# Mutations in an antibody Fv against a Klebsiella response regulator

The starting design was an antibody Fv modelled against a response regulator from Klebsiella pneumoniae. Its heavy chain laid mostly aromatic side chains along a target helix, while its light chain met the neighbouring charged loops.

Target: MNSSNHNMSAVIIDDHPFARLALKTVLENQNIVVTGEAADDFHAIQLVDRLQPDIVIVDVMQIGSSGIDVVTKLRQNHYAGSIVMVSGKNQIFYRKCSVDAGANAFISKKESMDNFVAAI

Starting design: VH: QVQLQQSGPRLVRPSQTLSLTCAISGDSIKTFFGQWNWIRQSPSRGLEWLGYTFYIYRWHNDYAVSVKSRITVNPDTSRNQFTLQLNSVTPEDTALYYCARSDFSVNFEYWGQGTLVTVSS VL: QSALTQPASVSGSPGQSITISCTGTSSDGVRISSVSWYQQHPDKAPKVLLYYVDERPSGVSSRFSGSKSGNTASLTISGLQAEDQADYHCSSYTKDIDAVFGGGTKLTVL

The two are predicted to dock like this:
């Protein structure tokens, strides 16, 4: 008798339509309900505060440097859920800055789908 | 190395359907990071993105608003290729058509050789 | 009406540096931080030079560099050479549109 009766919720913060659709598709395949999406940092903070999702996916590259600022602001507002950063930039600096700001995981967009799923 | 090879007719009459094929080698059309695009180029409009298909658990499509009512992009996994179908063409659809692959980094890294399509009576 | 504006043409002499601009309109929400640049020689497909404003793929000369300021991304070509004579295109996206291109810039090497 194996089932997850609990559907975790997620919010996606990414300003690129393809990235949002791809991330949503992967999350939904893992039985995670995407309850909101935001394309900018202002709406992202308000959305997370209102929805209180279990997981927030934040794309550093699509928001520029403000993606890491979003993580910092979420943690300053006492958001306790999981924050997963995704990035198209292949630089160790962004990984370190993301973890230092309070992200639970950082995934390069050059990694496989299996690695993305494992990080959730 | 990914390579894209285009084929299809170069002359199409008004009101007919323009159909082009892009064959992929060096990668799978189902690759997680791959978006498979059609882009056209004309002197009056420059480069114009038309639409794409990609595979994550199922096929996904999106199309430019300007052609959305007339366009279909279809994958063919058995032949590792994808097609453009543009219905009800007019002379304004005369252009050099390209297929191109992009990924999450949102760049068009690989391009087909181009097919000049003329729409005239 | 393009959401990205480029000058129609620029020119320079061999050895000089030139800059090509790509400006988004404020009302269209174009993501300047994600601009890509393409070089296109006559009768050839475009070739990517830069993405994410300043990232250079392997095999692209370091004479090509990118920057942004405000709502404008810029491509700079230093040490201009005859082979740089080509059309240059910028592209990006909006929250609702997967790809938009600038109008293109013809570079003439004098």
């Amino acid at each position: 008798m194996n089932s997850s009766n609990h559907n975790m919720s997620a919010v996606i913060i990414d300003d690129h339509p393809f990235a949002r659709l791809a991330l949503k598709t992967v999350l939904e395949n893992q039985n995670i309900v995407v309850t909101g999406e935001a394309a900018d940092d202002f709406h992202a903070i308000q959305l997370v505060d209102r929805l209180q999702p279990d997981i927030v996916i934040v794309d550093v590259m699509q928001i520029g440097s403000s993606g890491i600022d979003v993580v910092t602001k979420l943690r300053q507002n006492h958001y306790a859920g999981s924050i997963v950063m995704v990035s198209g930039k292949n630089q160790i600096f962004y990984r370190k800055c993301s973890v230092d700001a309070g992200a639970n995981a950082f995934i390069s967009k050059k990694e496989s789908m299996d690695n993305f799923v494992a990080a959730i | 190395q990914v390579q894209l090879q285009q084929s299809g007719p170069r002359l199409v009459r008004p009101s007919q359907t323009l159909s082009l094929t892009c064959a992929i080698s060096g990668d799978s059309i189902k690759t997680f990071f791959g978006q498979w695009n059609w882009i056209r180029q004309s002197p009056s409009r420059g480069l114009e993105w038309l639409g794409y298909t990609f595979y994550i658990y199922r096929w996904h499509n999106d199309y430019a608003v300007s052609v959305k009512s007339r366009i279909t992009v279809n994958p063919d996994t058995s032949r590792n290729q994808f097609t453009l179908q543009l219905n009800s063409v007019t002379p304004e659809d005369t252009a050099l058509y390209y297929c191109a692959r992009s990924d999450f980094s949102v760049n068009f890294e690989y391009w087909g050789q181009g097919t000049l399509v003329t729409v005239s009576s | 009406q393009s959401a990205l504006t480029q000058p129609a043409s620029v020119s320079g002499s061999p050895g000089q540096s030139i800059t090509i601009s790509c400006t988004g309109t404020s009302s269209d929400g174009v993501r300047i931080s994600s601009v890509s640049w393409y070089q296109q020689h006559p009768d050839k497909a475009p070739k990517v030079l830069l993405y994410y404003v300043d990232e250079r793929p392997s095999g692209v000369s370091s004479r090509f560099s990118g920057s942004k300021s405000g709502n404008t991304a810029s491509l700079t070509i230093s040490g201009l050479q005859a082979e740089d004579q080509a059309d240059y295109h910028c592209s990006s996206y909006t929250k609702d549109i997967d790809a938009v291109f600038g109008g293109g810039t013809k570079l003439t090497v004098l």

Residues are numbered sequentially along each chain. Binder residues are marked heavy or light, and unmarked ones belong to the target.

Heavy Q35, heavy Y52, heavy F54 and heavy F104 surrounded F18, and heavy Y57 lay farther along the helix. Light R31 formed a salt bridge with D15, as light D54 and light E55 did with K89. Every structure and binding outcome here was computed, and none was measured.

Each design added one mutation to the working design, the best obtained up to that point.

## Light E55N

The prediction was that light E55N probably left the binder holding the target less tightly. Glutamate had formed a salt bridge with K89, which the shorter, neutral asparagine could not do. Lost contact with that lysine was a plausible cause, but the new complex was too uncertain to interpret. Glutamate was retained.

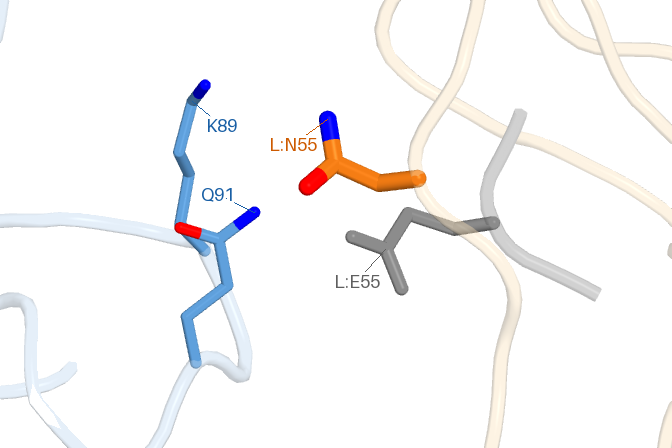
Light E55N near K89 and Q91, with the old side chain gray, the new one orange and target residues blue. Only one of the repeated predictions is pictured each time, with dashes for its possible hydrogen bonds; the text counts only contacts that most of the models share.

## Heavy F104W

Carrying heavy F104W, the binder was predicted to bind better than the working design. Phenylalanine in CDR-H3 had touched F18, A22 and K109. Tryptophan kept F18 and K109, exchanged A22 for A19, L23 and F116, and hydrogen-bonded through its backbone to H16. The larger side chain may have suited this mostly hydrophobic hollow better. This became the working design.

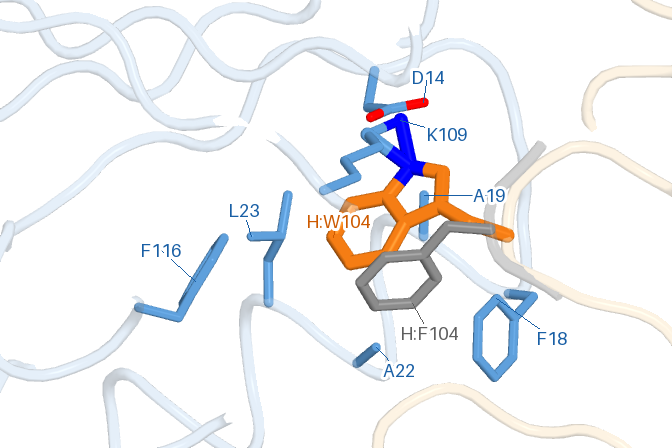
Heavy F104W among D14, F18, A19, A22, L23, K109 and F116.

## Light D54G

Introduced into this binder, light D54G was a neutral change for predicted binding. In the working design this CDR-L2 aspartate no longer held a steady target contact, and glycine made none, so there was apparently little to lose. Elsewhere, heavy H60 came away from T25. The mutation was not kept.

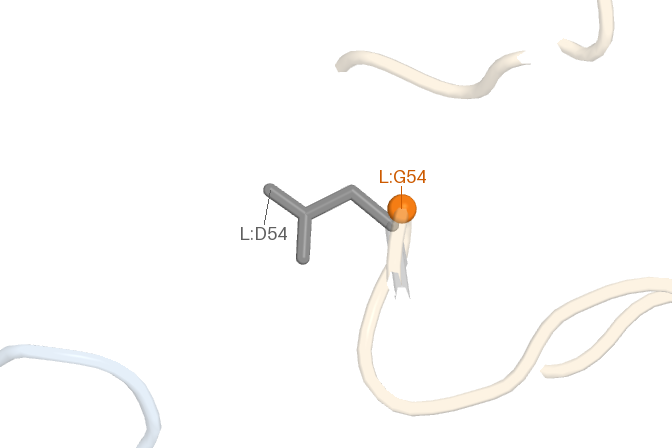
Light D54G, with the old binder laid onto the new pose and no target residue close enough to draw.

## Heavy F54M

Heavy F54M probably left binding just as tight, according to the prediction. Phenylalanine in CDR-H2 had rested against F18 and L21, whereas methionine reached only F18. Among other shifts, heavy F33 gained V26 and M113 while heavy F32 lost V26 and F116, so gains and losses may have balanced. The working design stood.

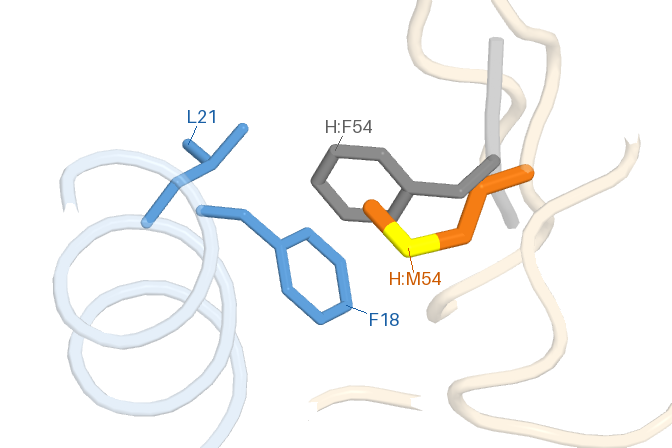
Heavy F54M beside F18 and L21.

## Light E55Y

With light E55Y, the binder was expected to bind like the working design. Tyrosine gave up the salt bridge but still lay against K89. This suggested that contact with the lysine could suffice without a negative charge. Glutamate stayed.

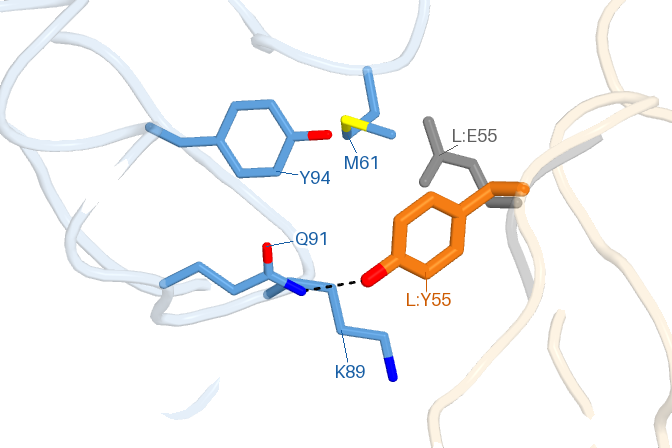
Light E55Y near M61, K89, Q91 and Y94, with the old binder laid onto the new pose.

## Light D54N

Light D54N was computed to be neutral for binding. Asparagine touched I63, where aspartate had lacked a steady partner, but the added contact apparently mattered little. Like glycine, it was set aside.

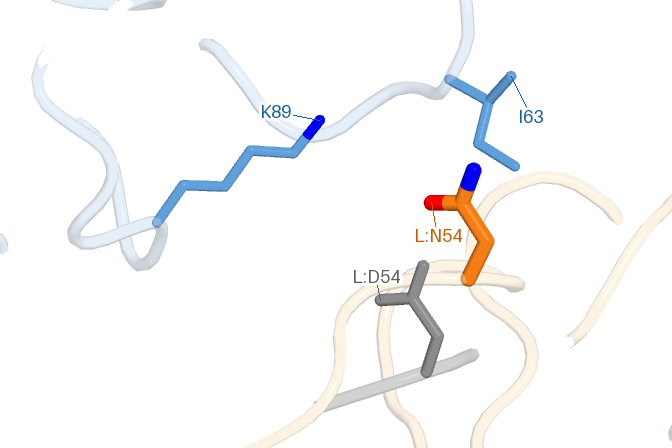
Light D54N near I63 and K89.

## Heavy W104Y

In the model, heavy W104Y probably left the target bound just as tightly. Tyrosine kept F18 and K109 but lost A19, L23, F116 and the backbone hydrogen bond to H16. Those extra contacts therefore could not readily explain tryptophan's advantage over phenylalanine. Perhaps a larger aromatic side chain bearing a polar group was enough. Tryptophan remained.

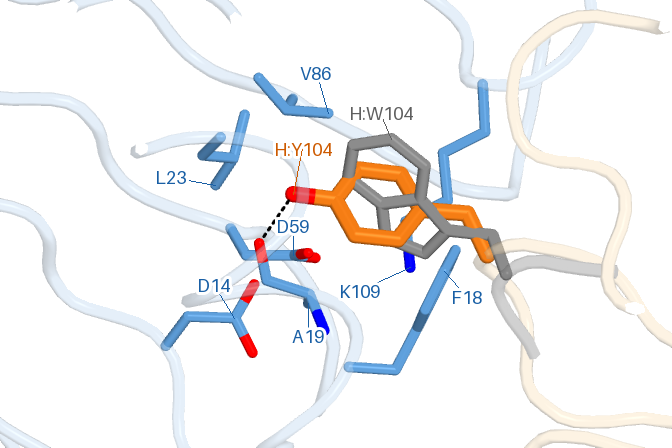
Heavy W104Y among D14, F18, A19, L23, D59, V86 and K109.

## Light Y93F

Carrying light Y93F, the binder matched the working design in predicted binding. Removing the hydroxyl in CDR-L3 cost a hydrogen bond to D15, but the ring still rested on D15 and H16. The bond thus seemed dispensable. The working design kept tyrosine.

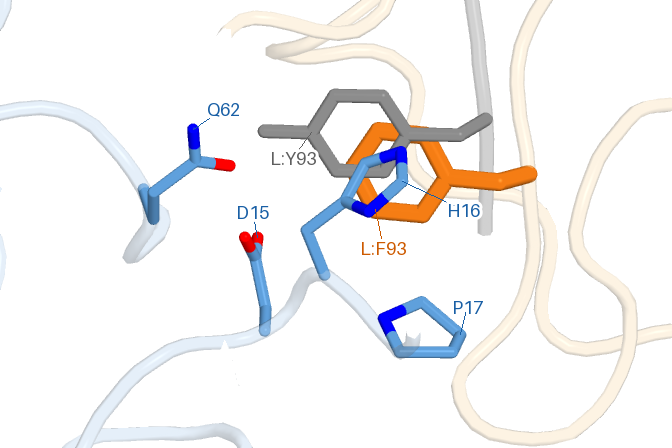
Light Y93F beside D15, H16, P17 and Q62.

## Light K95P

Introduced into CDR-L3, light K95P was a predicted improvement for binding. Like lysine, proline touched A39 and hydrogen-bonded through its backbone to R20. Elsewhere, light R31 gained a hydrogen bond to the backbone of A39. Proline restricts backbone motion and may have steadied a loop shape that already fitted. The mutation joined heavy F104W in the working design.

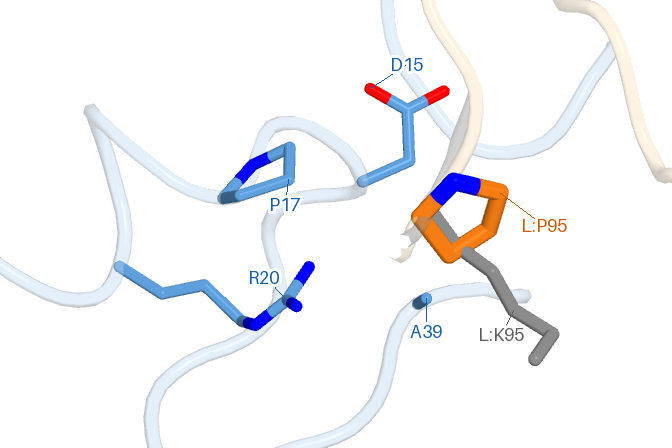
Light K95P near D15, P17, R20 and A39.

## Light Y93A

Light Y93A probably loosened binding, by the prediction. Alanine kept none of tyrosine's contacts with D15 and H16, and heavy-chain packing along the helix also changed. Since phenylalanine had been tolerated, the ring appeared to be the useful part. The mutation was dropped.

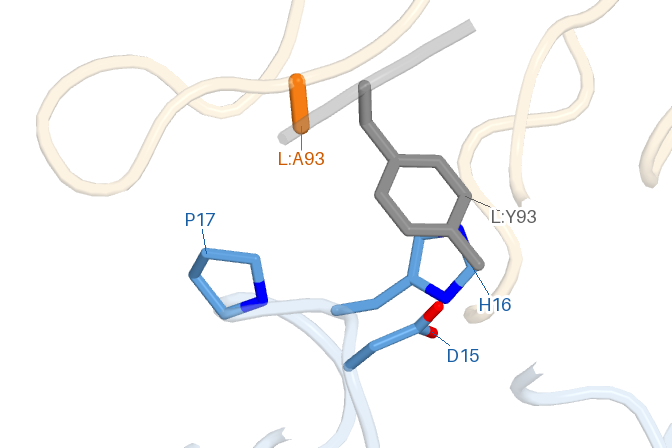
Light Y93A beside D15, H16 and P17.

## Heavy Y57H

Bearing heavy Y57H, the binder was predicted to bind worse than the working design. Histidine in CDR-H2 preserved the hydrogen bond to N29 and the packing against T25, N29 and M113, but lost V26. The smaller, more polar ring presumably covered this hydrophobic patch less well. Tyrosine was retained.

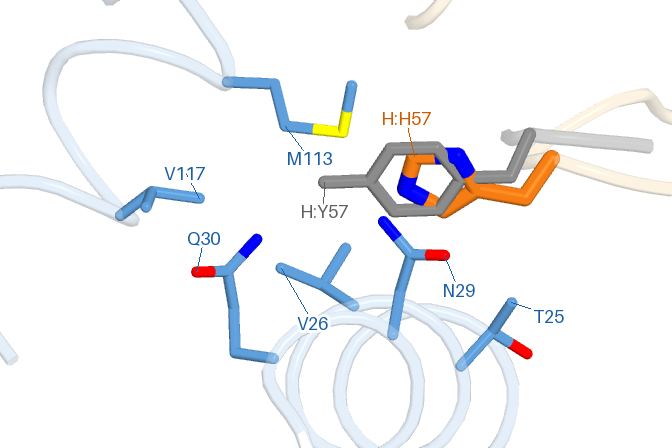
Heavy Y57H among T25, V26, N29, Q30, M113 and V117.

## Heavy F32S

Placed in CDR-H1, heavy F32S was neutral for modelled binding. Phenylalanine had contacted S112, M113 and F116, while serine only grazed M113, and heavy W104 lost F116 as well. This packing apparently contributed little, though the contacts did not reveal why. The working design was unchanged.

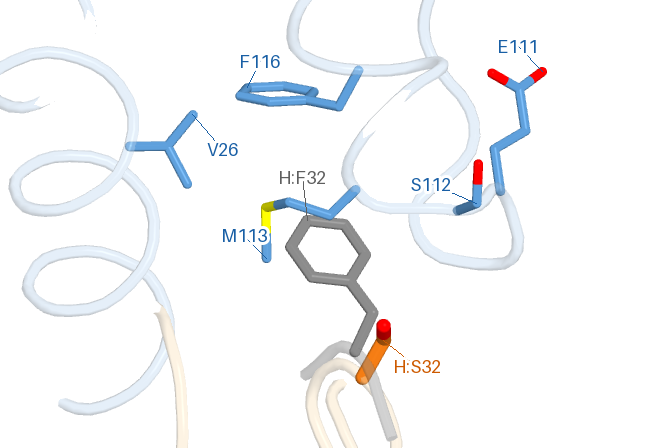
Heavy F32S near V26, E111, S112, M113 and F116.

## Light E55R

Light E55R was predicted to leave the target less tightly bound. Both the salt bridge and the packing with K89 disappeared, and arginine instead lay against M61 and hydrogen-bonded to the backbones of M61 and Q62. The pose shifted, taking heavy Y57 off T25 and heavy H60 off L21 and T25. Repulsion from K89 may have driven the movement. Glutamate again stayed.

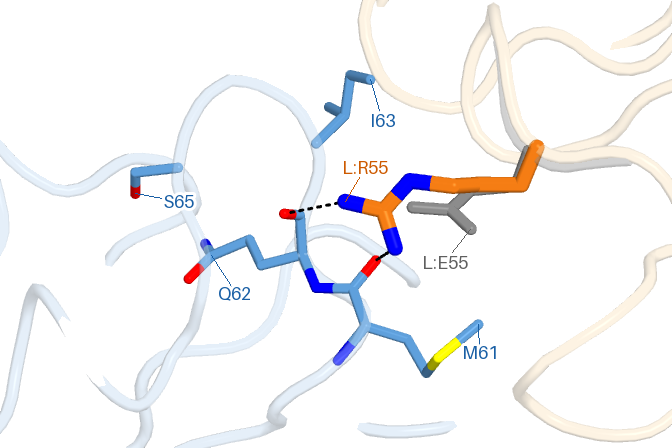
Light E55R near M61, Q62, I63 and S65, with the old binder laid onto the new pose.

## Heavy S105E

With heavy S105E, the binder was expected to bind worse than the working design. Serine in CDR-H3 had only brushed G88 and K110. Glutamate formed a salt bridge with K109 but came close to the acidic D14 and D59, and light R31 lost its bonds to D15 and A39. The repulsion and these losses likely outweighed the new bridge. Serine was kept.

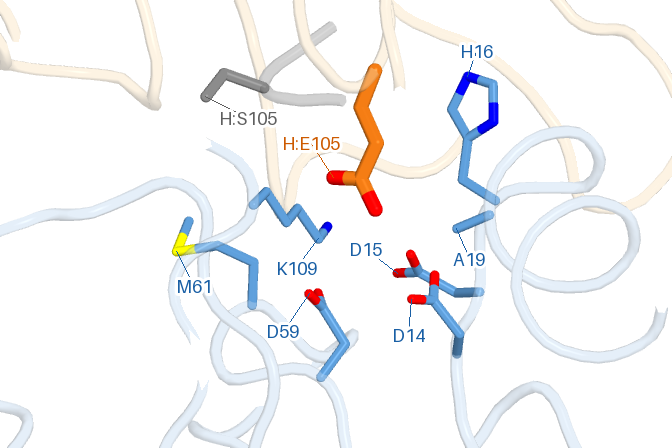
Heavy S105E among D14, D15, H16, A19, D59, M61 and K109, with the old binder laid onto the new pose.

## Heavy F54A

Introduced into this binder, heavy F54A was a large improvement for predicted binding. Alanine kept F18 and gave up L21. Heavy I56 gained contact with F18, while heavy F33 left it and gained V26 and M113. Methionine had brought those same heavy F33 gains without benefit, so a likelier explanation was that the much smaller alanine let CDR-H2 settle around F18. The mutation was carried forward.

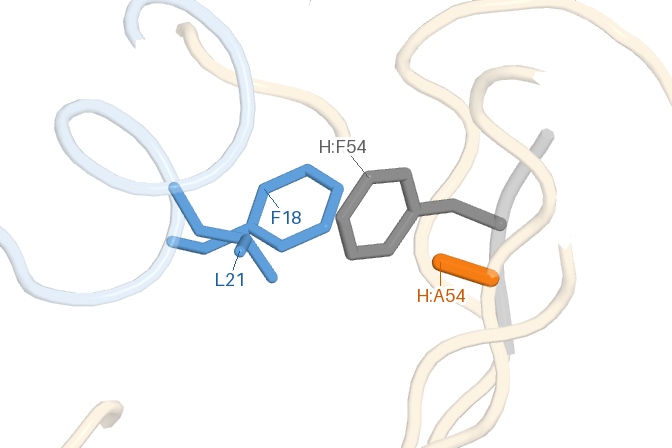
Heavy F54A beside F18 and L21.

## Heavy G34N

Heavy G34N probably left the modelled binding just as tight. Both glycine and asparagine only skimmed F18 from CDR-H1, so the added amide seemed to find no useful partner. Glycine remained.

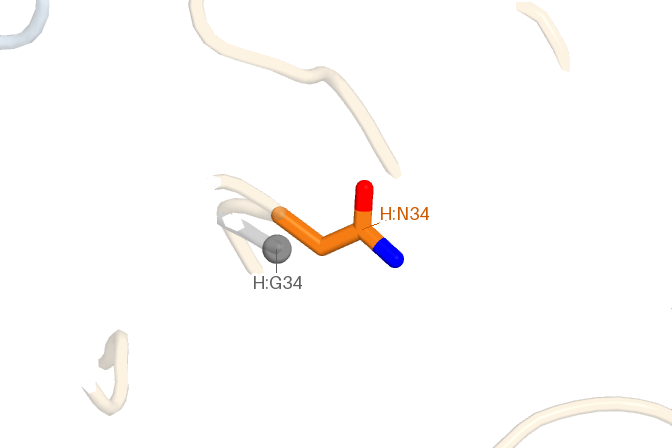
Heavy G34N, with no target residue close enough to draw.

## The design with heavy F54A, heavy F104W and light K95P

The best design carried these three mutations. It was predicted to bind far better than the starting design, and its interface was modelled with confidence.

Final design: VH: QVQLQQSGPRLVRPSQTLSLTCAISGDSIKTFFGQWNWIRQSPSRGLEWLGYTAYIYRWHNDYAVSVKSRITVNPDTSRNQFTLQLNSVTPEDTALYYCARSDWSVNFEYWGQGTLVTVSS VL: QSALTQPASVSGSPGQSITISCTGTSSDGVRISSVSWYQQHPDKAPKVLLYYVDERPSGVSSRFSGSKSGNTASLTISGLQAEDQADYHCSSYTPDIDAVFGGGTKLTVL

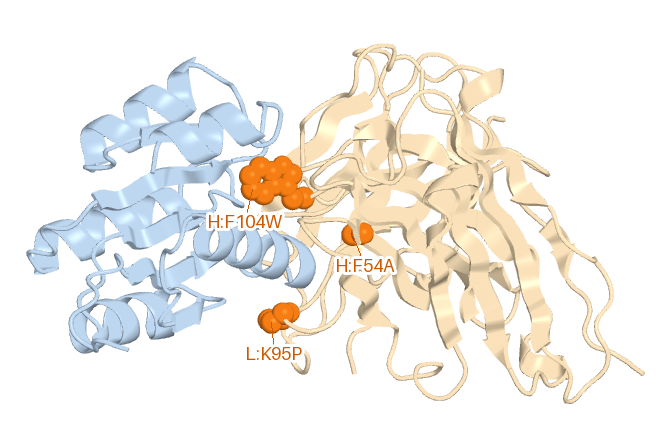
The whole final complex, with the target pale blue, the binder pale orange and the side chains that differ from the start as orange spheres.

On the heavy chain, the predictions favored close packing around F18 and its helix: tryptophan or tyrosine at 104 against F18 and K109, a small alanine at 54, and tyrosine at 57 reaching V26 and N29. On the light chain, they favored an aromatic ring at 93 against D15 and H16, proline at 95, and a side chain at 55 that stayed on K89, either glutamate or tyrosine. Heavy 32, heavy 34 and light 54 tolerated the mutations tried, although light D54 bridged to K89 again in the final complex.

The predictions argued against removing the ring at light 93, histidine at heavy 57, asparagine or arginine at light 55, and a negative charge at heavy 105 beside the target's D14 and D59.